# Side-chain preferences of a minibinder against the SH2 domain of chicken B-cell linker protein

An SH2 domain is built to recognise phosphotyrosine, a group that a binder made of ordinary amino acids cannot offer. Such a binder must use unmodified side chains and its own backbone to satisfy a surface that mixes charged, polar and nonpolar groups. Here a 69-residue minibinder was varied against the SH2 domain of B-cell linker protein from Gallus gallus. All structures and outcomes were predicted by computation, and none was measured in an experiment.

Target sequence: WYAATCDRKTAEDALYRSNKDGSFLIRKSSGQDSRQPYTLVVFYNRRVYNIPIRFIESTRQYALGREKCGEERFDSVAEIVENHQHTSLVLIDSQNNTKDSTKLKYIV

Starting binder: PSEEELERMFRRIERRMKRLGLSKLFERFKKYRSYNFMLLFEAMLNAYEKGVEEVMGDMEDWLRFEVLQ

Each mutant was made from, and compared with, the best design so far, called the template. All mutations were in the binder, and residues of the target are labelled as such.

(1) Val55→Met + Glu66→Met altered the fourth helix and the strand of the starting binder, which had no reliable modelled position on the target. The mutant ranked worse. It could not be placed reliably either, so contacts offered no explanation.

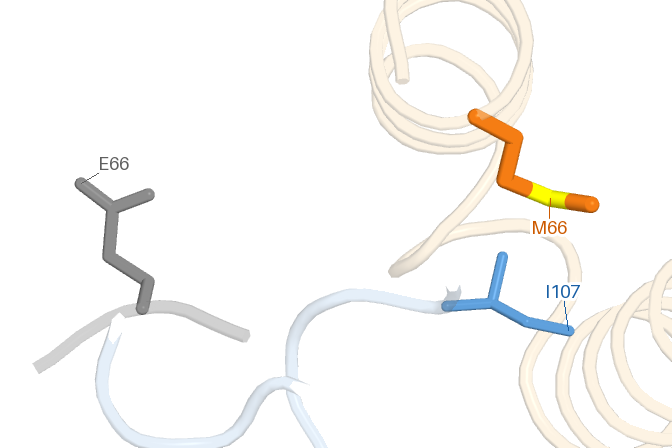
Glu66→Met near target Ile107, with the old binder laid onto the new pose; old side chains are gray, new ones orange and target residues blue. Only one of the repeated predictions is pictured each time, with dashes for its possible hydrogen bonds; some don't hold up in repeat predictions, and the text doesn't count them.

(2) Phe65→Asn + Glu66→Tyr moved the aromatic ring one place along the strand, again with no known contacts to start from. This pair scored below the template. Its binding mode remained uncertain, and the starting sequence was kept.

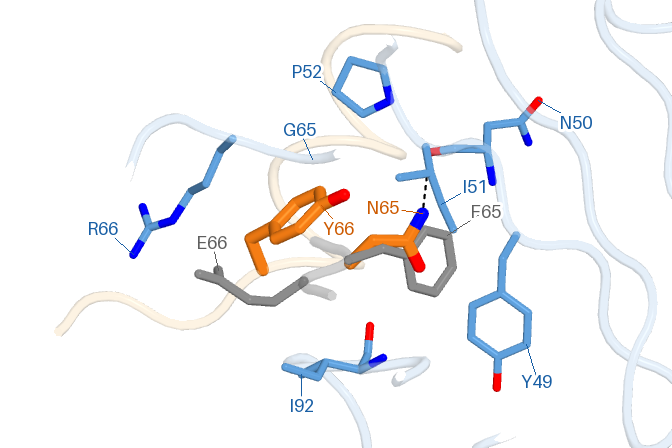
Phe65→Asn + Glu66→Tyr among target Tyr49, Ile51, Arg66 and Ile92.

(3) Leu40→Asn put an amide in place of a hydrophobic side chain in the third helix, whose partners were likewise undefined. The mutant was predicted to bind better and became the template. The binder now took a definite position, with Asn40 just brushing target Arg35 and Arg54. A polar group probably suited these charged neighbours better than leucine did.

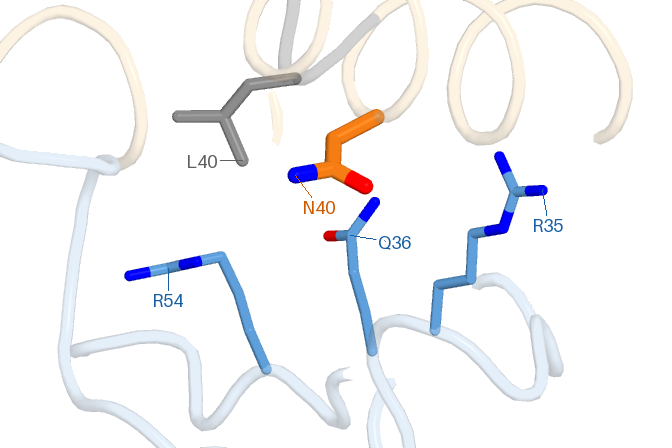
Leu40→Asn beside target Arg35, Gln36 and Arg54, with the old binder laid onto the new pose.

(4) Leu39→Ser + Gly51→Lys changed a third-helix leucine that rested on target Arg35 and a loop glycine with no lasting target contact. The result ranked far worse, and its placement became uncertain. Either lost packing against the arginine or reduced freedom in the loop could have been responsible.

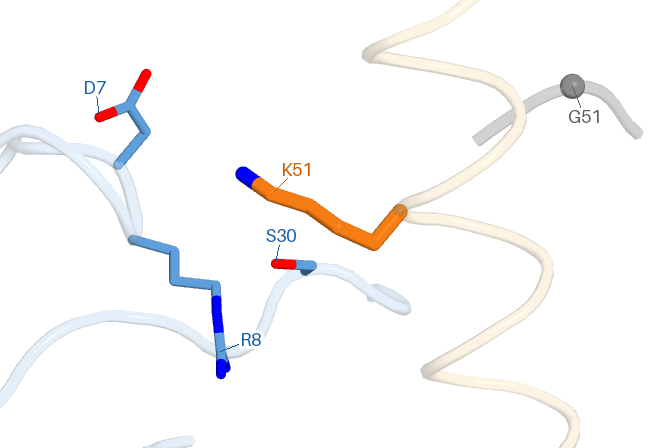
Gly51→Lys near target Asp7, Arg8 and Ser30, overlaid on the template's pose.

(5) Asp61→Thr + Trp62→Glu fell in the fourth helix. Asp61 had formed a salt bridge with target Arg8 and a hydrogen bond with target Asn50, while Trp62 lay against target Gln36, Pro52, Arg54 and Arg66. Predicted binding was much worse. No dependable complex emerged, plausibly because glutamate could not replace the broad indole surface, although the salt bridge was removed too.

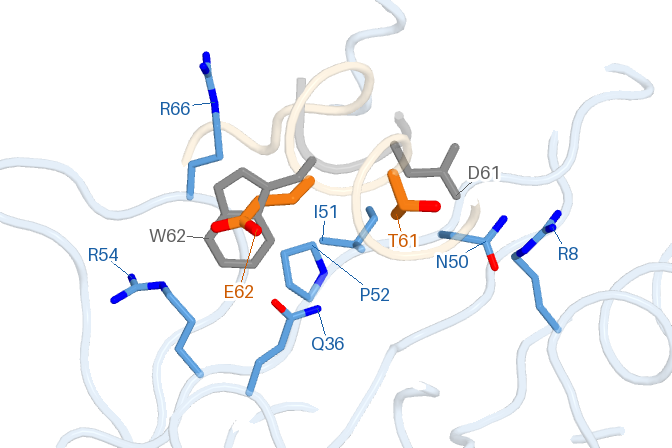
Asp61→Thr + Trp62→Glu with target Arg8, Gln36, Asn50, Pro52 and Arg66.

(6) Asp58→Tyr + Glu66→Leu replaced two acids. Asp58, in the fourth helix, had paired with target Arg8 and Arg27 and hydrogen-bonded to the backbone of target Ser30; Glu66 had paired with target Arg66 and Lys68. The mutant scored far below the template and had no settled position. A bulky, neutral ring may have fitted poorly where a small anion had met two arginines, but neither mutation was tested alone.

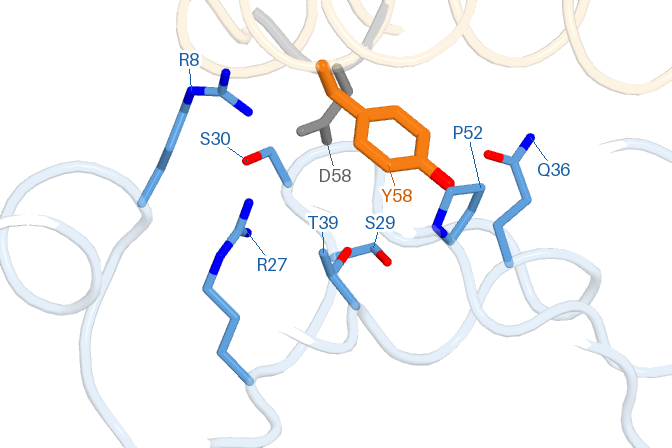
Asp58→Tyr near target Arg8, Arg27 and Ser30, overlaid on the template's pose.

(7) Asn40→Arg + Phe65→Glu changed the amide beside target Arg35 and Arg54 and the strand phenylalanine that leaned on target Tyr49 and Asp93. This combination ranked far worse, leaving no trustworthy contacts. Both mutations could have brought like charges together, Arg40 with the target's arginines and Glu65 with target Asp93.

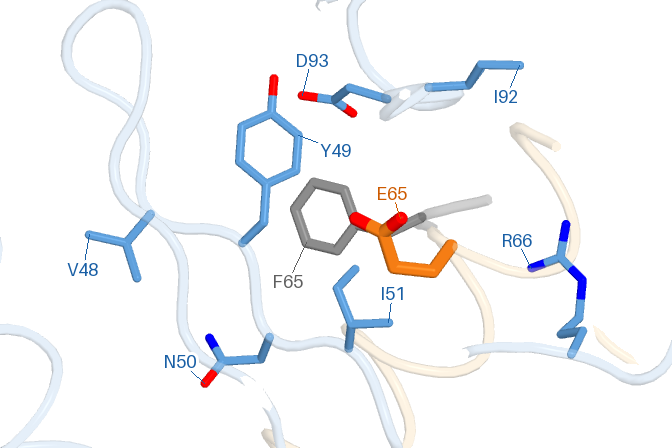
Phe65→Glu near target Tyr49, Ile51 and Asp93, overlaid on the template's pose.

(8) Asn36→Glu + Glu54→Gly replaced a third-helix residue hydrogen-bonded to target Glu67 and a loop residue that only grazed target Arg8 and Ser30. The mutant scored above the template, and both mutations were carried forward. The Gly54 backbone hydrogen-bonded to target Ser30. Asp58 exchanged its salt bridges for added contact with target Ser30 and Gly31, and Asp61 paired with target Arg27. Since Glu36 sat close to the like charge of target Glu67, the glycine seemed the likelier source of the gain, though it was not isolated.

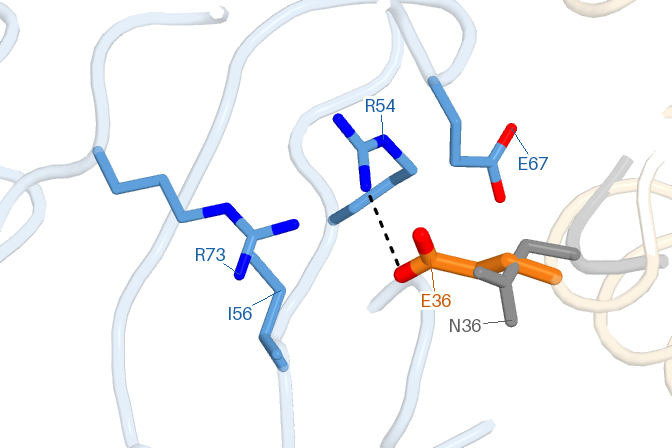
Asn36→Glu with target Arg54, Ile56, Glu67 and Arg73.

(9) Arg64→Ser + Val67→Gly shortened two side chains. Arg64, at the end of the fourth helix, had made a salt bridge with target Asp93 and touched target Gln95; Val67, in the strand, had nestled against target Ile51, Leu64 and Leu89. The mutant was predicted to bind far worse and could not be positioned with confidence. Removing an ion pair and a hydrophobic anchor together presumably loosened this end of the binder.

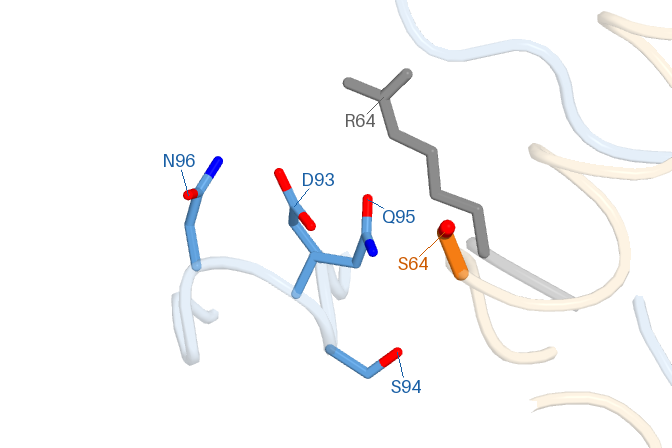
Arg64→Ser beside target Asp93, Ser94, Gln95 and Asn96.

(10) Asp58→Thr + Val67→Ile altered the aspartate lying along the target's Ser29 to Gly31 loop and the valine on its hydrophobic patch. The pair ranked far worse, with no clear binding mode. Threonine lacked the carboxylate and isoleucine may have crowded the patch; their effects could not be separated.

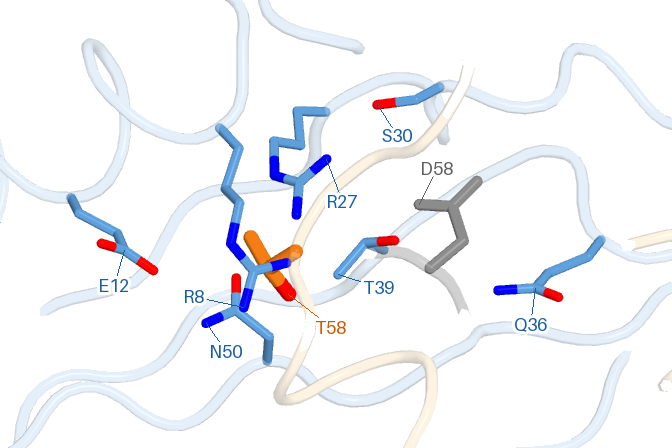
Asp58→Thr near target Arg8, Arg27 and Ser30, overlaid on the template's pose.

(11) Phe37→Asn + Asn40→Asp changed two third-helix residues that rested on target Arg66 and Arg35, respectively. The mutant scored far above the template and replaced it. Asn37 hydrogen-bonded to the backbone of target Glu67, while Asp40 formed a salt bridge with target Arg35 and a backbone hydrogen bond to target Gln36. Glu36 also paired with target Arg35, and Asp58 regained its bridge to target Arg8. Better charge matching and new hydrogen bonds probably seated the helix more firmly, with the share of each mutation unknown.

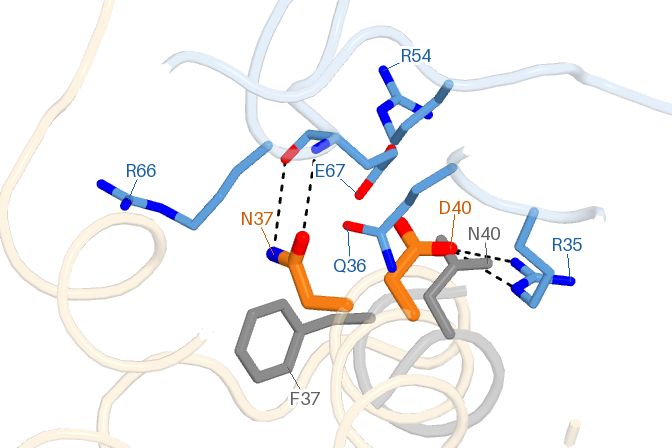
Phe37→Asn + Asn40→Asp with target Arg35, Gln36, Arg66 and Glu67.

(12) Asp61→Ser removed the carboxylate that engaged target Arg8 and Asn50. The ranking hardly moved, and the template was kept. Ser61 hydrogen-bonded to target Arg8, apparently an adequate substitute for the salt bridge. This pointed to Trp62→Glu as the larger problem in mutant 5, although threonine need not behave like serine.

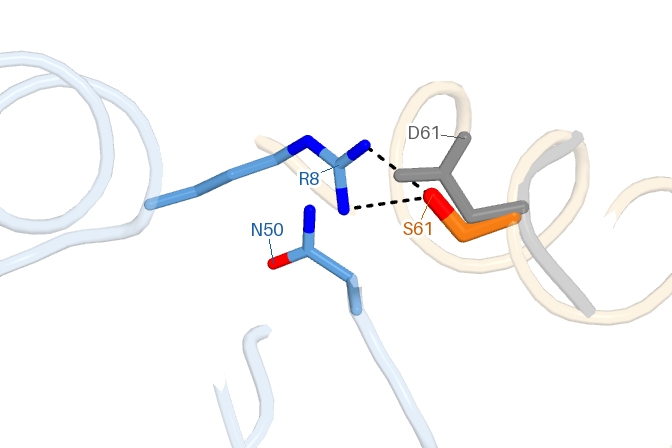
Asp61→Ser beside target Arg8 and Asn50.

(13) Ser34→Asn + Asp58→Asn changed a loop serine hydrogen-bonded to target Glu67 and the aspartate held by target Arg8, Arg27 and Ser30. Binding was predicted to be far worse, and the complex was no longer well defined. Asparagine nearly matches aspartate in shape, so the result suggested a need for negative charge at position 58, without excluding an effect at position 34.

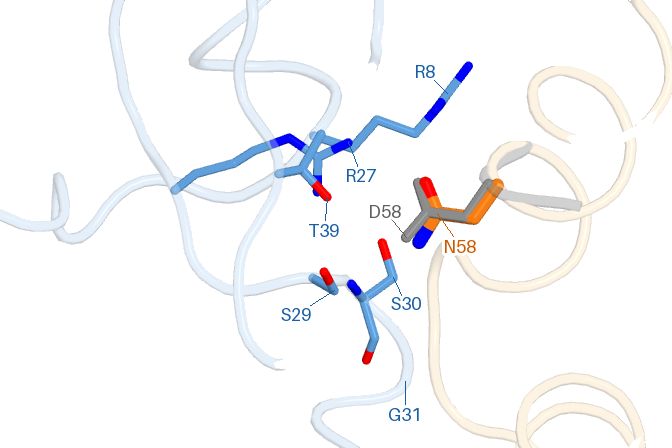
Asp58→Asn near target Arg8, Arg27, Ser29 and Ser30, overlaid on the template's pose.

(14) Asn37→Met + Met44→Ala replaced the amide bonded to the backbone of target Glu67 and a third-helix methionine at the fringe of target Gln36. This mutant ranked worse. Met37 lay on target Arg66, as phenylalanine had, and Ala44 made no steady contact. Tyr32, Ser34 and Asp40 lost hydrogen bonds, while Glu36 and Asp40 came near target acids, suggesting a less favourable seating of the helix.

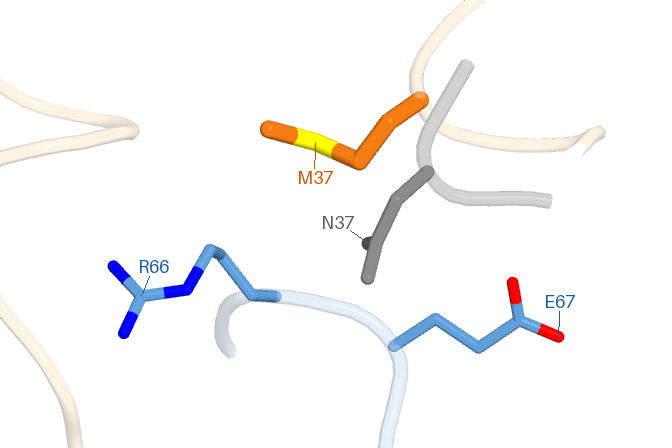
Asn37→Met beside target Arg66 and Glu67.

(15) Val55→His + Trp62→Gln changed a valine touching target Ser30 and the tryptophan that lay on target Arg66 and hydrogen-bonded to target Gln36. The mutant scored far below the template. His55 hydrogen-bonded to target Ser30; Gln62 kept the bond to target Gln36 and touched target Pro52, but lost target Arg66. Together with mutant 5, this suggested that polar contacts could not stand in for the large ring, though histidine may also have contributed.

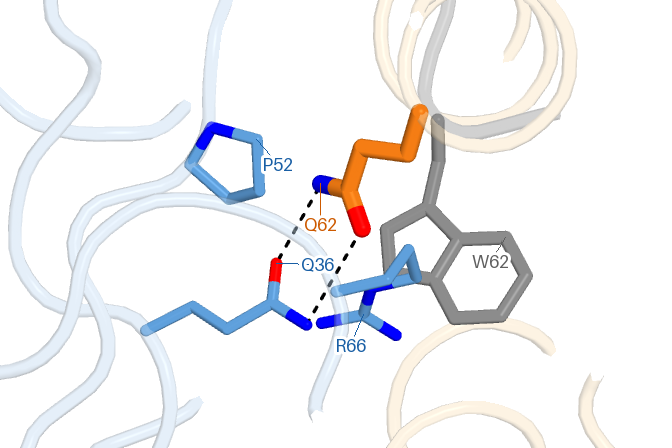
Trp62→Gln with target Gln36, Pro52 and Arg66.

(16) Tyr32→Glu + Phe65→Gln replaced two aromatic residues. Tyr32, in a loop, had packed against and hydrogen-bonded to target Arg66, and Phe65 had covered target Tyr49, Ile51 and Asp93. The pair ranked far worse and gave no reliable complex. As in mutants 2 and 7, a polar residue at position 65 probably served this partly hydrophobic surface poorly.

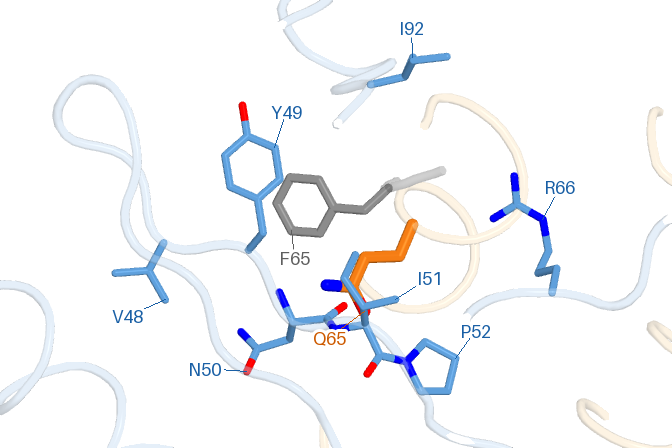
Phe65→Gln near target Tyr49, Ile51 and Ile92, overlaid on the template's pose.

(17) Tyr32→Leu + Glu66→Gly removed both a hydrogen-bond partner and a salt-bridge partner of target Arg66. Predicted binding was about the same, and the template stayed. Leu32 still rested on that arginine, and Gly66 preserved the main-chain hydrogen bond with target Ile92. Neither original side chain therefore appeared essential, which shifted suspicion toward position 58 in mutant 6 and position 65 in mutant 16, although the replacements there were different.

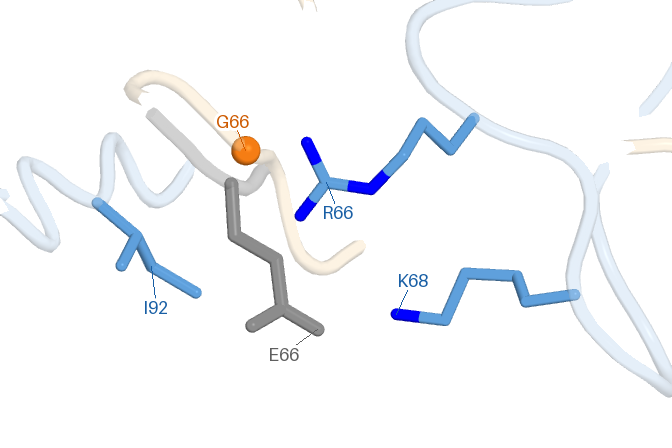
Glu66→Gly with target Arg66, Lys68 and Ile92.

(18) Gly57→Glu added an acid at a fourth-helix position whose backbone hydrogen-bonded to target Arg8. The mutant scored level with the template and was not adopted. Glu57 leaned on that arginine without forming a salt bridge, while Asp58 traded its own bridges for added contact with target Ser30 and Gly31. Gains and losses may have cancelled.

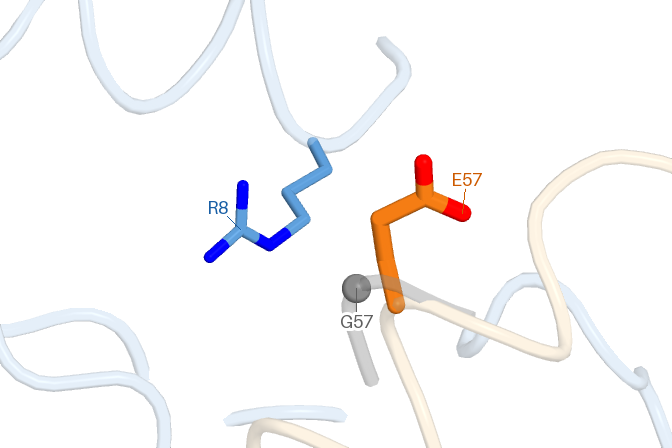
Gly57→Glu beside target Arg8.

(19) Asn37→Gly + Leu39→Tyr changed the residues that met the backbone of target Glu67 and lay against target Arg35, respectively. The mutant was predicted to bind far worse. Gly37 had no persistent contact, Tyr39 only skimmed the arginine, and Asp40 no longer packed against target Gln36. Glycine may have destabilised the helix, and tyrosine may have fitted less well than leucine.

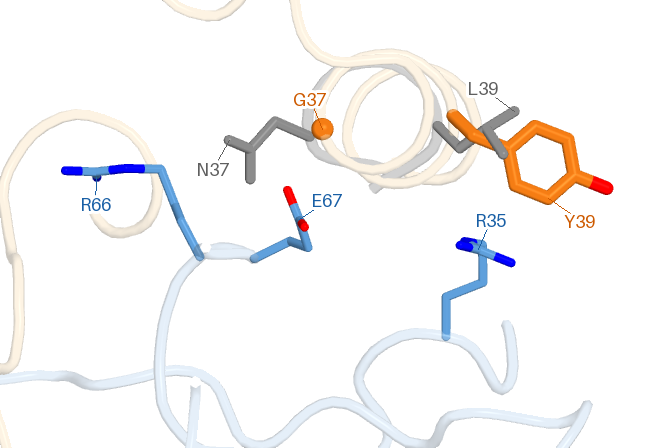
Asn37→Gly + Leu39→Tyr with target Arg35, Arg66 and Glu67.

The best design was mutant 11, which ranked far better than the starting binder and differed from it by Asn36→Glu + Phe37→Asn + Leu40→Asp + Glu54→Gly.

Final binder: PSEEELERMFRRIERRMKRLGLSKLFERFKKYRSYENMLDFEAMLNAYEKGVEGVMGDMEDWLRFEVLQ

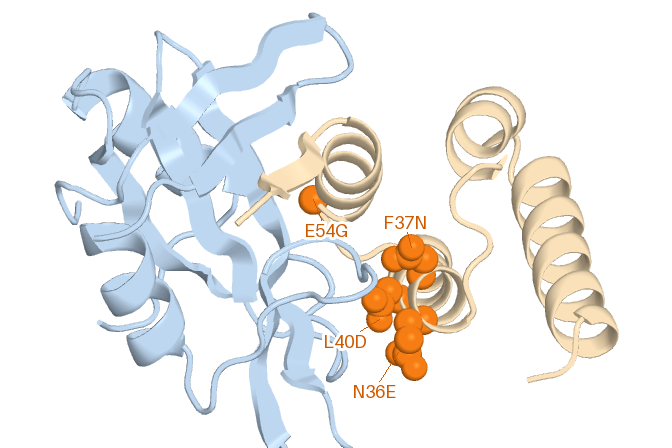
The whole final complex, with the target pale blue, the binder pale orange and the side chains that differ from the start as orange spheres.

Overall, the predictions favoured small acids facing the target's arginines: Asp58 at target Arg8, Arg27 and the Ser30 loop, and Asp40, supported by Glu36, at target Arg35. Around these they favoured glycine at binder position 54, a hydrogen-bonding amide at 37 and leucine at 39. The rest of the modelled interface relied on a large aromatic ring at 62 against target Arg66, phenylalanine at 65 over target Tyr49 and Ile51, and a compact valine at 67 against target Ile51, Leu64 and Leu89. Binder Arg64 paired with target Asp93, and the strand's backbone bonded to target Val90 and Ile92. Most of these preferences were inferred from paired mutations.

Binder positions 32, 57, 61 and 66 each tolerated at least one substitution, so not every modelled salt bridge was needed. The changes to avoid, as far as the predictions went, were a neutral residue at 58, a polar replacement for the ring at 62 or 65, combined trimming of 64 and 67, and probably a positive charge at 40.